User: The target is a bacterial plasmid stabilization protein, with this sequence: MKYNIELAQEAAADVDELFYADKKLLARILKKIESLADNPREGKALTGNHKGEFSLRVGAYRIVYELNTSGHIIFILTIKHRKHVY

The starting binder is a nanobody, with this sequence: EVQLLESGGGLVQPGGSLRLSCAASGFFFRMFGMSWVRQAPGKGPEWVSGIQGTNIDTYYADSVKGRFTISRDNSKNTLYLQMNSLRAEDTAVYYCARTYYYGGRWTEKYRGQGTLVTVSS

Computed backbone of the complex, before any changes:
Amino acid sequence: MKYNIELAQEAAADVDELFYADKKLLARILKKIESLADNPREGKALTGNHKGEFSLRVGAYRIVYELNTSGHIIFILTIKHRKHVY
Amino acid sequence: EVQLLESGGGLVQPGGSLRLSCAASGFFFRMFGMSWVRQAPGKGPEWVSGIQGTNIDTYYADSVKGRFTISRDNSKNTLYLQMNSLRAEDTAVYYCARTYYYGGRWTEKYRGQGTLVTVSS
């Protein structure tokens, strides 16, 4: 059963920013995001204030997402350079 | 910049068909949900149909189910709306919109200039 991928508003803005800054990197990031549809728990489960969220790395970028298992939705929350997450 | 350019509108008789197209540029088209929204004269905007980018799931307003078909070609950055069995109440300006879907609803962020569809005897 394949999950749908949705971008939260912040993640959508992050994608738009990357589109203009580095299209090749964005394409790699999007391929990795698309692979989550077949393996939604591939990312590292987060703890503390981010419990329920997962992190997936592509190069120096970190993709944060959550799962809605009942709706089969992977909800991409942010796509940030590691330094900008701090 | 995000650009959405609709085409294919025109005058058609009831029962006729039209195919609308929307050329998209300035963003990574396949990652975004897309919708058709229409606005009849003197009325507010009405969501017509939506399509997800990754799984190509489609959704329709009850008023158009069975008559309209949304589709996309991600290799051409193009969104389509095939409209069959057109009725006078389908008369409106049709807008292509970049939308996202969360919690059972579509949220629009960008829309094009629109293309006019007139269904009249």

Where do they meet?

Reply: The nanobody's first binding loop, CDR1, lies against a hydrophobic, largely helical patch that includes target Leu7, Ala12, Val15, Phe19 and Leu30. CDR2 hydrogen-bonds to the target strand around Asn4 and Glu6, while CDR3 reaches target Gln9 and Phe75. Binder Arg30 and Arg98 form salt bridges with target Glu34 and Asp16, respectively. Numbering is sequential along each chain, with no antibody scheme.

All structures and binding effects here are computed, not measured. Each variant is compared with the baseline, the best design so far.

User: What does Phe32Ser in CDR1 do?

Reply: It is predicted to diminish binding. Binder Phe32 rests against target Leu7, Ala12 and Val15, and the serine variant has no reliably modelled bound position. A small polar side chain probably cannot replace the ring on this hydrophobic surface.

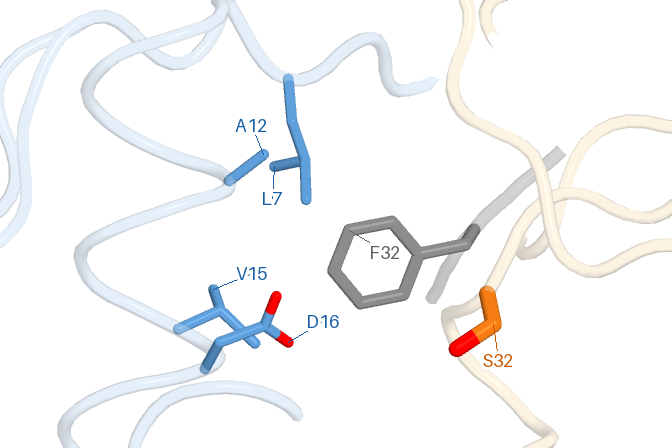
Phe32Ser is shown with the old side chain in gray, the new one in orange, and target Leu7, Ala12, Val15 and Asp16 in blue. These views use one predicted model apiece and draw its polar contacts as dashes; some don't hold up in repeat predictions, and the text doesn't count them.

User: And Phe32Tyr?

Reply: This too is predicted to diminish binding, so Phe32 stays. The complex is too uncertain to assign new contacts. Tyrosine keeps the ring, but its hydroxyl may be too bulky or polar for the space by target Leu7, Ala12 and Val15.

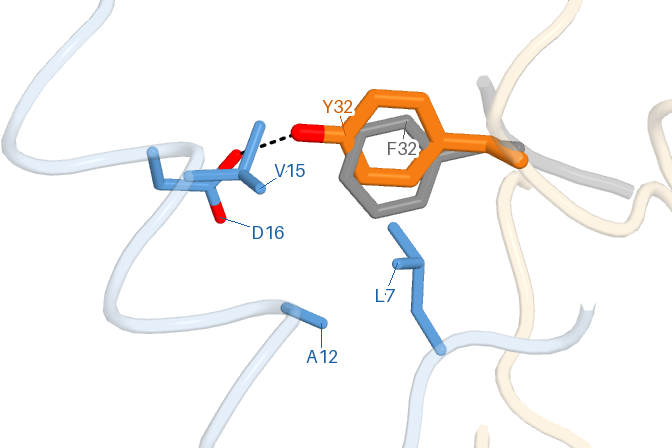
Phe32Tyr is shown beside target Leu7, Ala12, Val15 and Asp16.

User: What about Asn55Trp in CDR2?

Reply: Predicted binding is about the same, and the mutation is not kept. Both residues touch target Asn4 and hydrogen-bond to the backbone of Tyr3. Tryptophan gives up a hydrogen bond to Asn4 but adds packing against target Lys2 and Ala37, possibly an even trade.

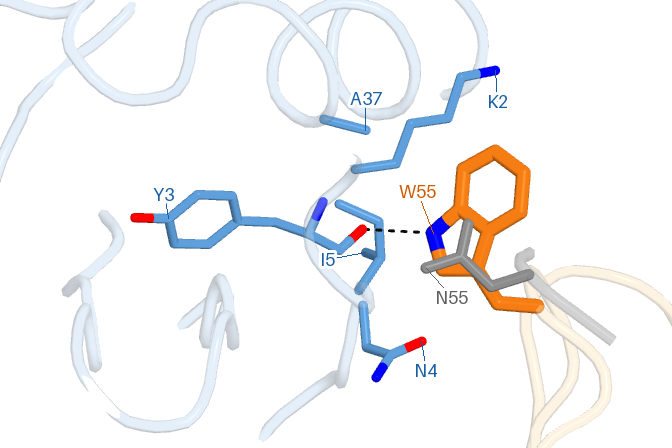
Asn55Trp appears with target Lys2, Tyr3, Asn4, Ile5 and Ala37.

User: How does Tyr100Ser in CDR3 fare?

Reply: It leaves predicted binding essentially unchanged, so Tyr100 remains. The tyrosine lies against target Gln9, whereas serine only grazes Leu7 and Ala12. The ring's contact seems to contribute little in this baseline.

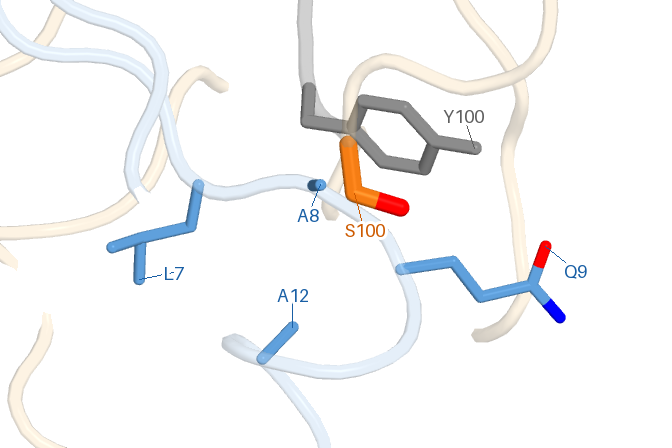
Tyr100Ser is drawn near target Leu7, Ala8, Gln9 and Ala12.

User: What happens with Phe28Arg/Asn55His, across CDR1 and CDR2?

Reply: The pair is predicted to diminish binding and is set aside. In the baseline, binder Phe28 covers target Phe19, Leu26, Ala27 and Leu30, while binder Asn55 hydrogen-bonds to target Tyr3 and Asn4. The variant cannot be placed with confidence. A charge on the hydrophobic patch is a plausible cause, but neither mutation is tested alone.

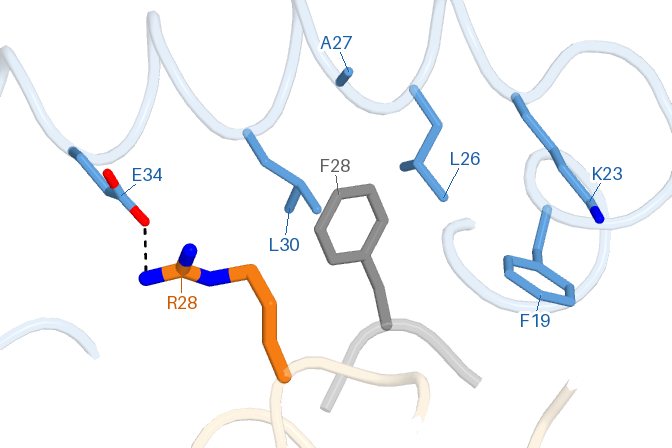
Phe28Arg is shown with target Phe19, Lys23, Leu26, Ala27, Leu30 and Glu34.

User: What does Met31Ile in CDR1 do?

Reply: It is predicted to boost binding and joins the baseline. Isoleucine keeps methionine's contacts with target Leu30 and Glu34 and adds Leu7. Its branched, less flexible side chain may fit more snugly between helix and strand. Elsewhere, binder Asn55 gains contact with target Lys2.

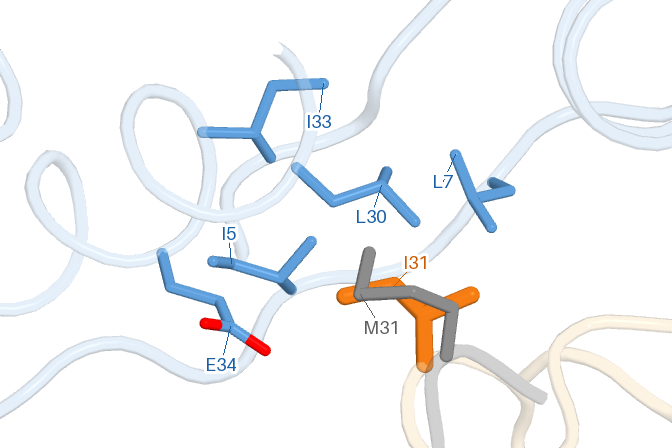
Met31Ile appears among target Ile5, Leu7, Leu30, Ile33 and Glu34.

User: And Phe28Val?

Reply: Predicted binding holds steady, and Phe28 stays. Valine still meets target Phe19 and Leu30 but loses Leu26, while binder Tyr100 gains contact with target Gln9. A smaller hydrophobic side chain appears sufficient here.

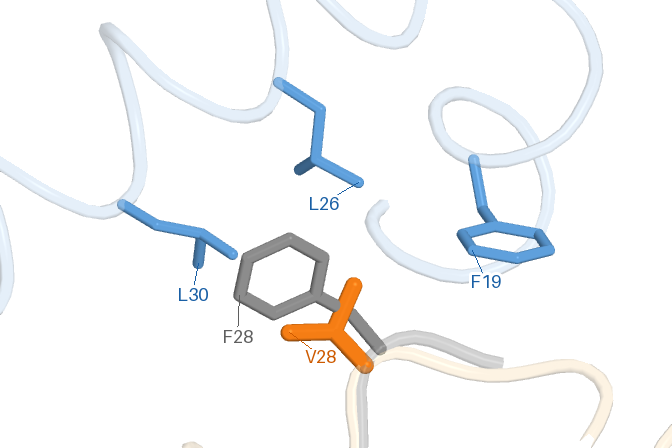
Phe28Val is drawn beside target Phe19, Leu26 and Leu30.

User: What about Lys109His in CDR3?

Reply: This mutation is predicted to boost binding greatly, and it is carried forward. Lysine only brushes target Gln9, whereas histidine hydrogen-bonds to the backbone of Leu7 and nestles against Leu7, Gln9 and Ala12. A more compact, mostly uncharged side chain may suit this spot better than a long, charged one.

Other contacts shift too. Binder Ile31, Tyr100 and Tyr102 pick up target Ile5, Ala8 and Asn68, respectively, while binder Phe28 loses target Leu26.

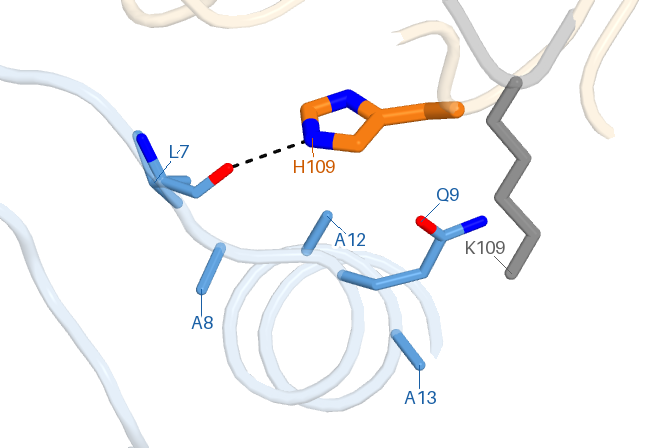
Lys109His is shown with target Leu7, Ala8, Gln9, Ala12 and Ala13.

User: How does Arg98Thr in CDR3 fare?

Reply: It is predicted to diminish binding sharply, so Arg98 stays. The arginine forms a salt bridge with target Asp16, and with threonine no dependable model of the complex emerges. Threonine is short and neutral, so losing that charge pair is the likely cause.

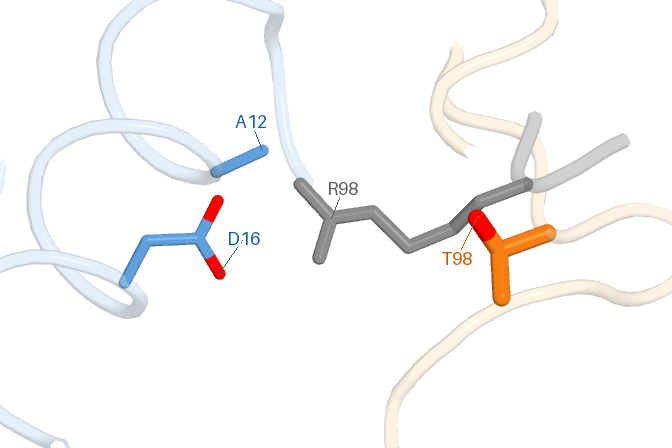
Arg98Thr appears near target Ala12 and Asp16.

User: What happens with Gly33Ser/Gln52Thr, across CDR1 and CDR2?

Reply: Together they are predicted to boost binding, and both enter the baseline. Binder Gly33 has no lasting contact, but serine hydrogen-bonds to target Glu6. At binder position 52, threonine drops glutamine's bond to Glu6 while still bonding to and touching target Asn4. Binder Asn55 loses its bond to the target's Tyr3 backbone. Two short hydroxyl side chains may match this polar strand better, though the credit cannot be divided between them.

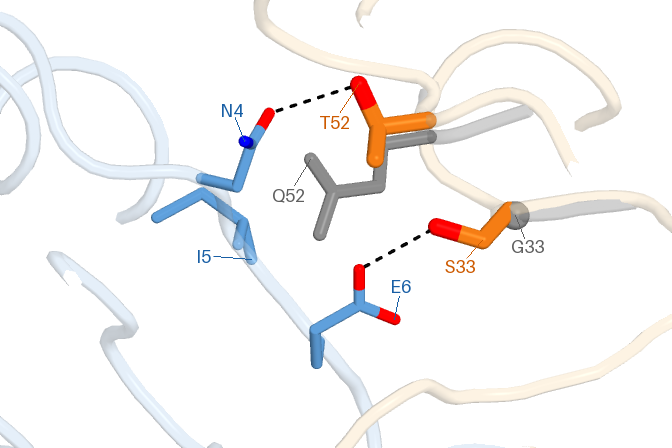
Gly33Ser/Gln52Thr is drawn along target Asn4, Ile5 and Glu6.

User: What does His109Tyr do?

Reply: Little change in binding is predicted, and His109 remains. Tyrosine keeps the backbone hydrogen bond to target Leu7 and the packing with Gln9 and Ala12, which may be enough, although it no longer packs against Leu7. Binder Phe28 and Tyr102 gain packing with target Leu26 and Glu66, respectively, while binder Tyr100 loses target Ala8.

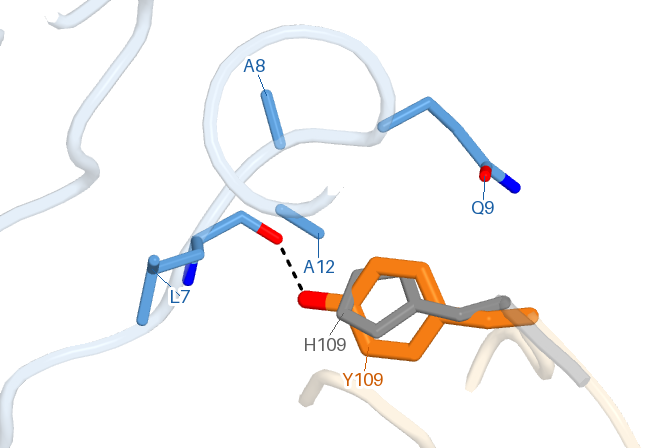
His109Tyr is shown beside target Leu7, Ala8, Gln9 and Ala12.

User: And its neighbour, with Tyr110Asp?

Reply: The variant is level with the baseline in predicted binding and is not adopted. Tyrosine only skims target Asp16, and aspartate makes no consistent contact, suggesting a peripheral position. Binder His109 gains a hydrogen bond to target Gln9 and loses its packing with Leu7.

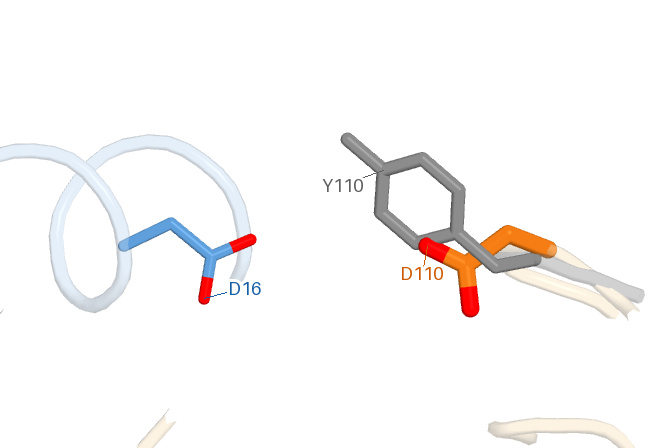
Tyr110Asp appears with target Asp16.

User: What about Thr54Asn in CDR2?

Reply: Predicted binding hardly moves, so Thr54 stays. Asparagine keeps threonine's hydrogen bond to the backbone of target Ile5, adds one to that of Tyr3, and leans on Asn4 and Ile5. Losses elsewhere may offset this: binder Ile31 loses target Leu7, and binder Asn55 loses its backbone bond to target Asn4.

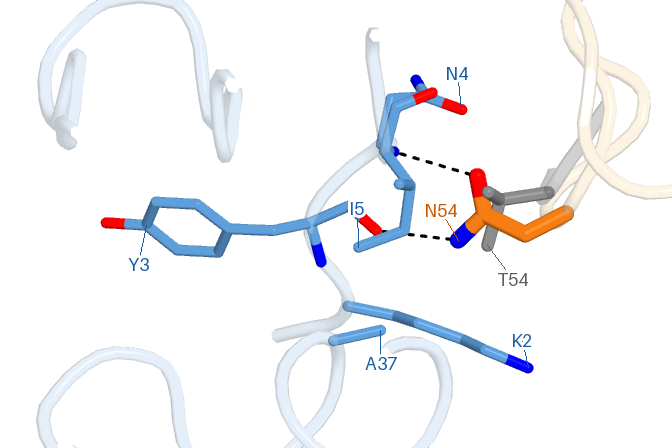
Thr54Asn is drawn with target Lys2, Tyr3, Asn4, Ile5 and Ala37.

User: How does Arg98Phe fare?

Reply: It is predicted to diminish binding and is dropped. Phenylalanine touches target Leu7 but cannot form the salt bridge with Asp16. Binder Ile31 loses target Ile5 and Leu7, binder Phe32 trades target Ala12 for Leu30, and binder Tyr100 and His109 add contacts with target Gln9. Taken with Arg98Thr, this suggests that the charge pair matters more than the new packing.

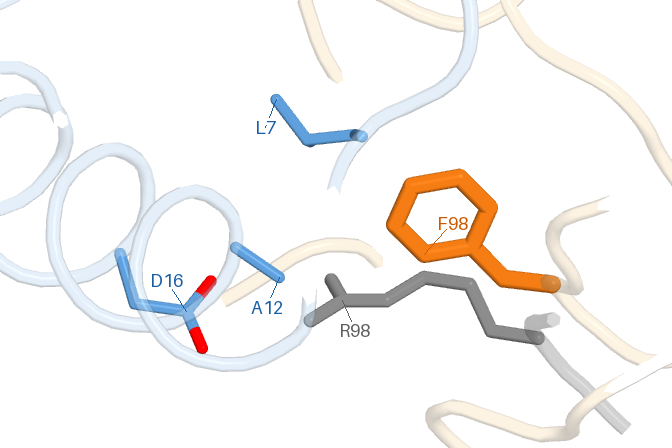
Arg98Phe is shown near target Leu7, Ala12 and Asp16.

User: What happens with Ile31Leu/Tyr102Trp, across CDR1 and CDR3?

Reply: The predicted effect on binding is neutral, and neither is kept. Leucine retains target Leu7 and Leu30 but exchanges Ile5 and Glu34 for Val15. Tryptophan retains target Asn68, Ile73 and Phe75, and replaces tyrosine's hydrogen bond to Glu66 with packing against Glu66 and Leu67. Both conservative mutations may be tolerated, or their effects may cancel.

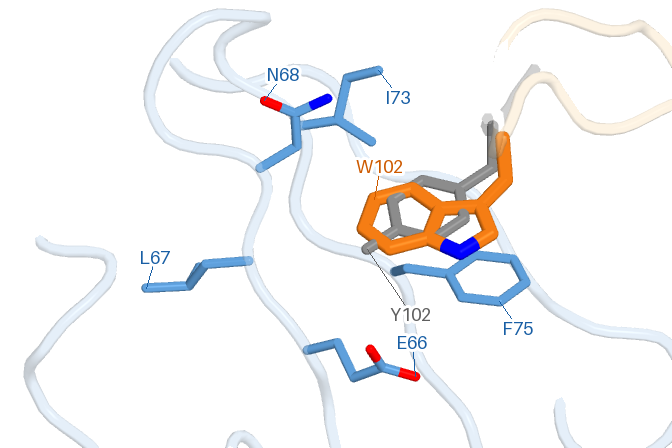
Tyr102Trp appears beside target Glu66, Leu67, Asn68, Ile73 and Phe75.

User: What does Ser33Glu do?

Reply: Glutamate here is predicted to diminish binding, so Ser33 stays. It still touches target Glu6, but replaces serine's hydrogen bond with a negative charge close to another, which probably causes repulsion. Binder Tyr102 also loses contact with target Asn68 and Ile73.

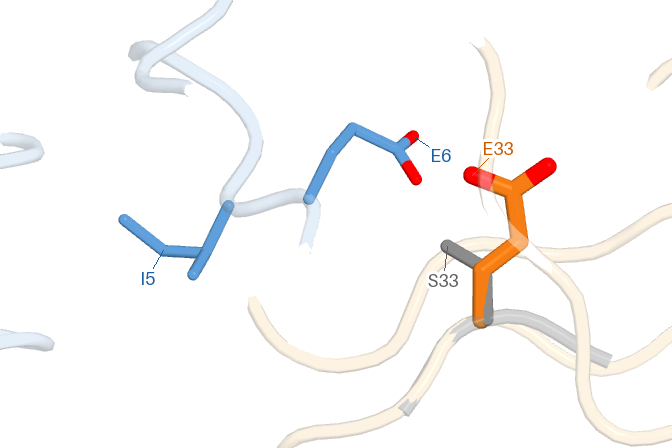
Ser33Glu is drawn next to target Ile5 and Glu6.

User: And His109Asn?

Reply: Binding is predicted to stay much the same, and the baseline keeps His109. Asparagine touches and hydrogen-bonds to target Gln9 but lacks histidine's contacts with Leu7 and Ala12. The Leu7 backbone bond therefore seems dispensable. What histidine, tyrosine and asparagine share, unlike lysine, is close contact with Gln9 and little or no charge.

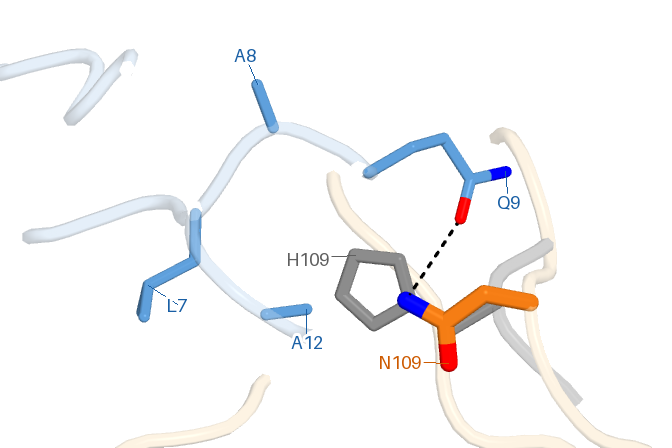
His109Asn is shown with target Leu7, Ala8, Gln9 and Ala12.

User: What about Glu108Arg in CDR3?

Reply: Reversing this charge makes no clear difference to predicted binding, so Glu108 remains. Either side chain makes only glancing contact with target Gln9, probably too little for its charge to matter.

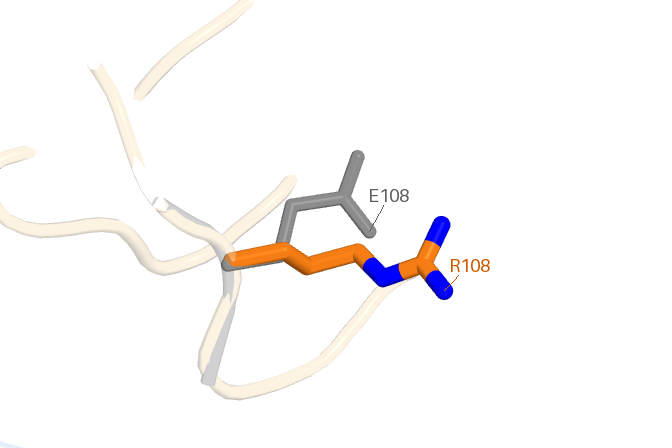
Glu108Arg is shown with no target residue close enough to draw.

User: How does Thr54Ser fare?

Reply: It roughly matches the baseline's predicted binding and is not carried forward. Serine preserves the hydrogen bond to the backbone of target Ile5 and adds one to Asn4, while binder Ile31 loses target Leu7. Threonine, asparagine and serine all make the Ile5 bond, which may explain their similar results.

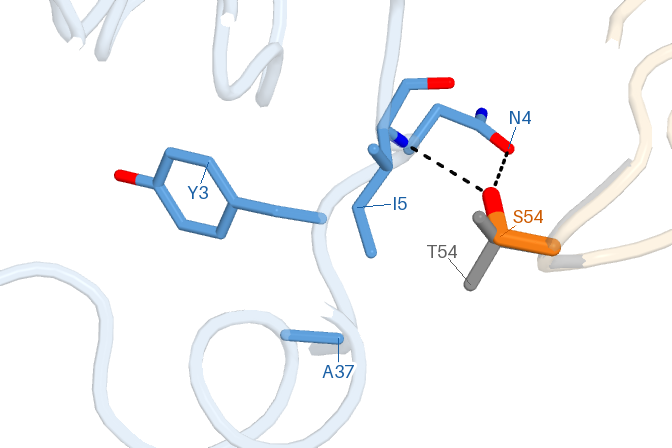
Thr54Ser appears with target Tyr3, Asn4, Ile5 and Ala37.

User: Which design is best overall?

Reply: It is the one carrying Met31Ile/Gly33Ser/Gln52Thr/Lys109His. This combination is predicted to boost binding greatly over the start, and its interface is modelled with confidence. Its sequence is: EVQLLESGGGLVQPGGSLRLSCAASGFFFRIFSMSWVRQAPGKGPEWVSGITGTNIDTYYADSVKGRFTISRDNSKNTLYLQMNSLRAEDTAVYYCARTYYYGGRWTEHYRGQGTLVTVSS

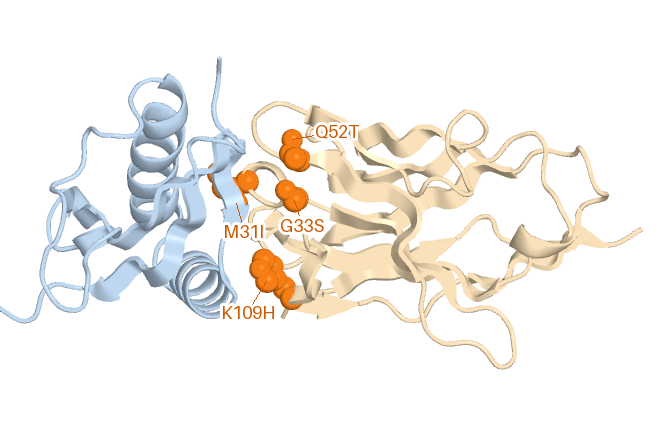
The final complex is shown with the target in pale blue, the binder in pale orange and the side chains that differ from the start as orange spheres.

User: So what does this target want from a binder?

Reply: The predictions favor hydrophobic CDR1 side chains on the helical patch: phenylalanine at binder position 32, isoleucine over methionine at 31, and phenylalanine or valine at 28. They also favor binder Arg98 opposite target Asp16. Binder Arg30 pairs with target Glu34, though no variant tests it.

Along the target strand from Asn4 to Glu6, they favor short hydrogen-bonding side chains: binder Ser33 and Thr52 together, with threonine, serine or asparagine at 54. In CDR3, position 109 does best with histidine, tyrosine or asparagine against target Gln9, and an aromatic ring at 102 covers target Ile73 and Phe75. Binder positions 108 and 110 appear tolerant.

The predictions argue against serine or tyrosine at binder position 32, losing the arginine at 98, an acid at 33 and lysine at 109. Arginine at 28 is also suspect, although that evidence comes only from a double mutation.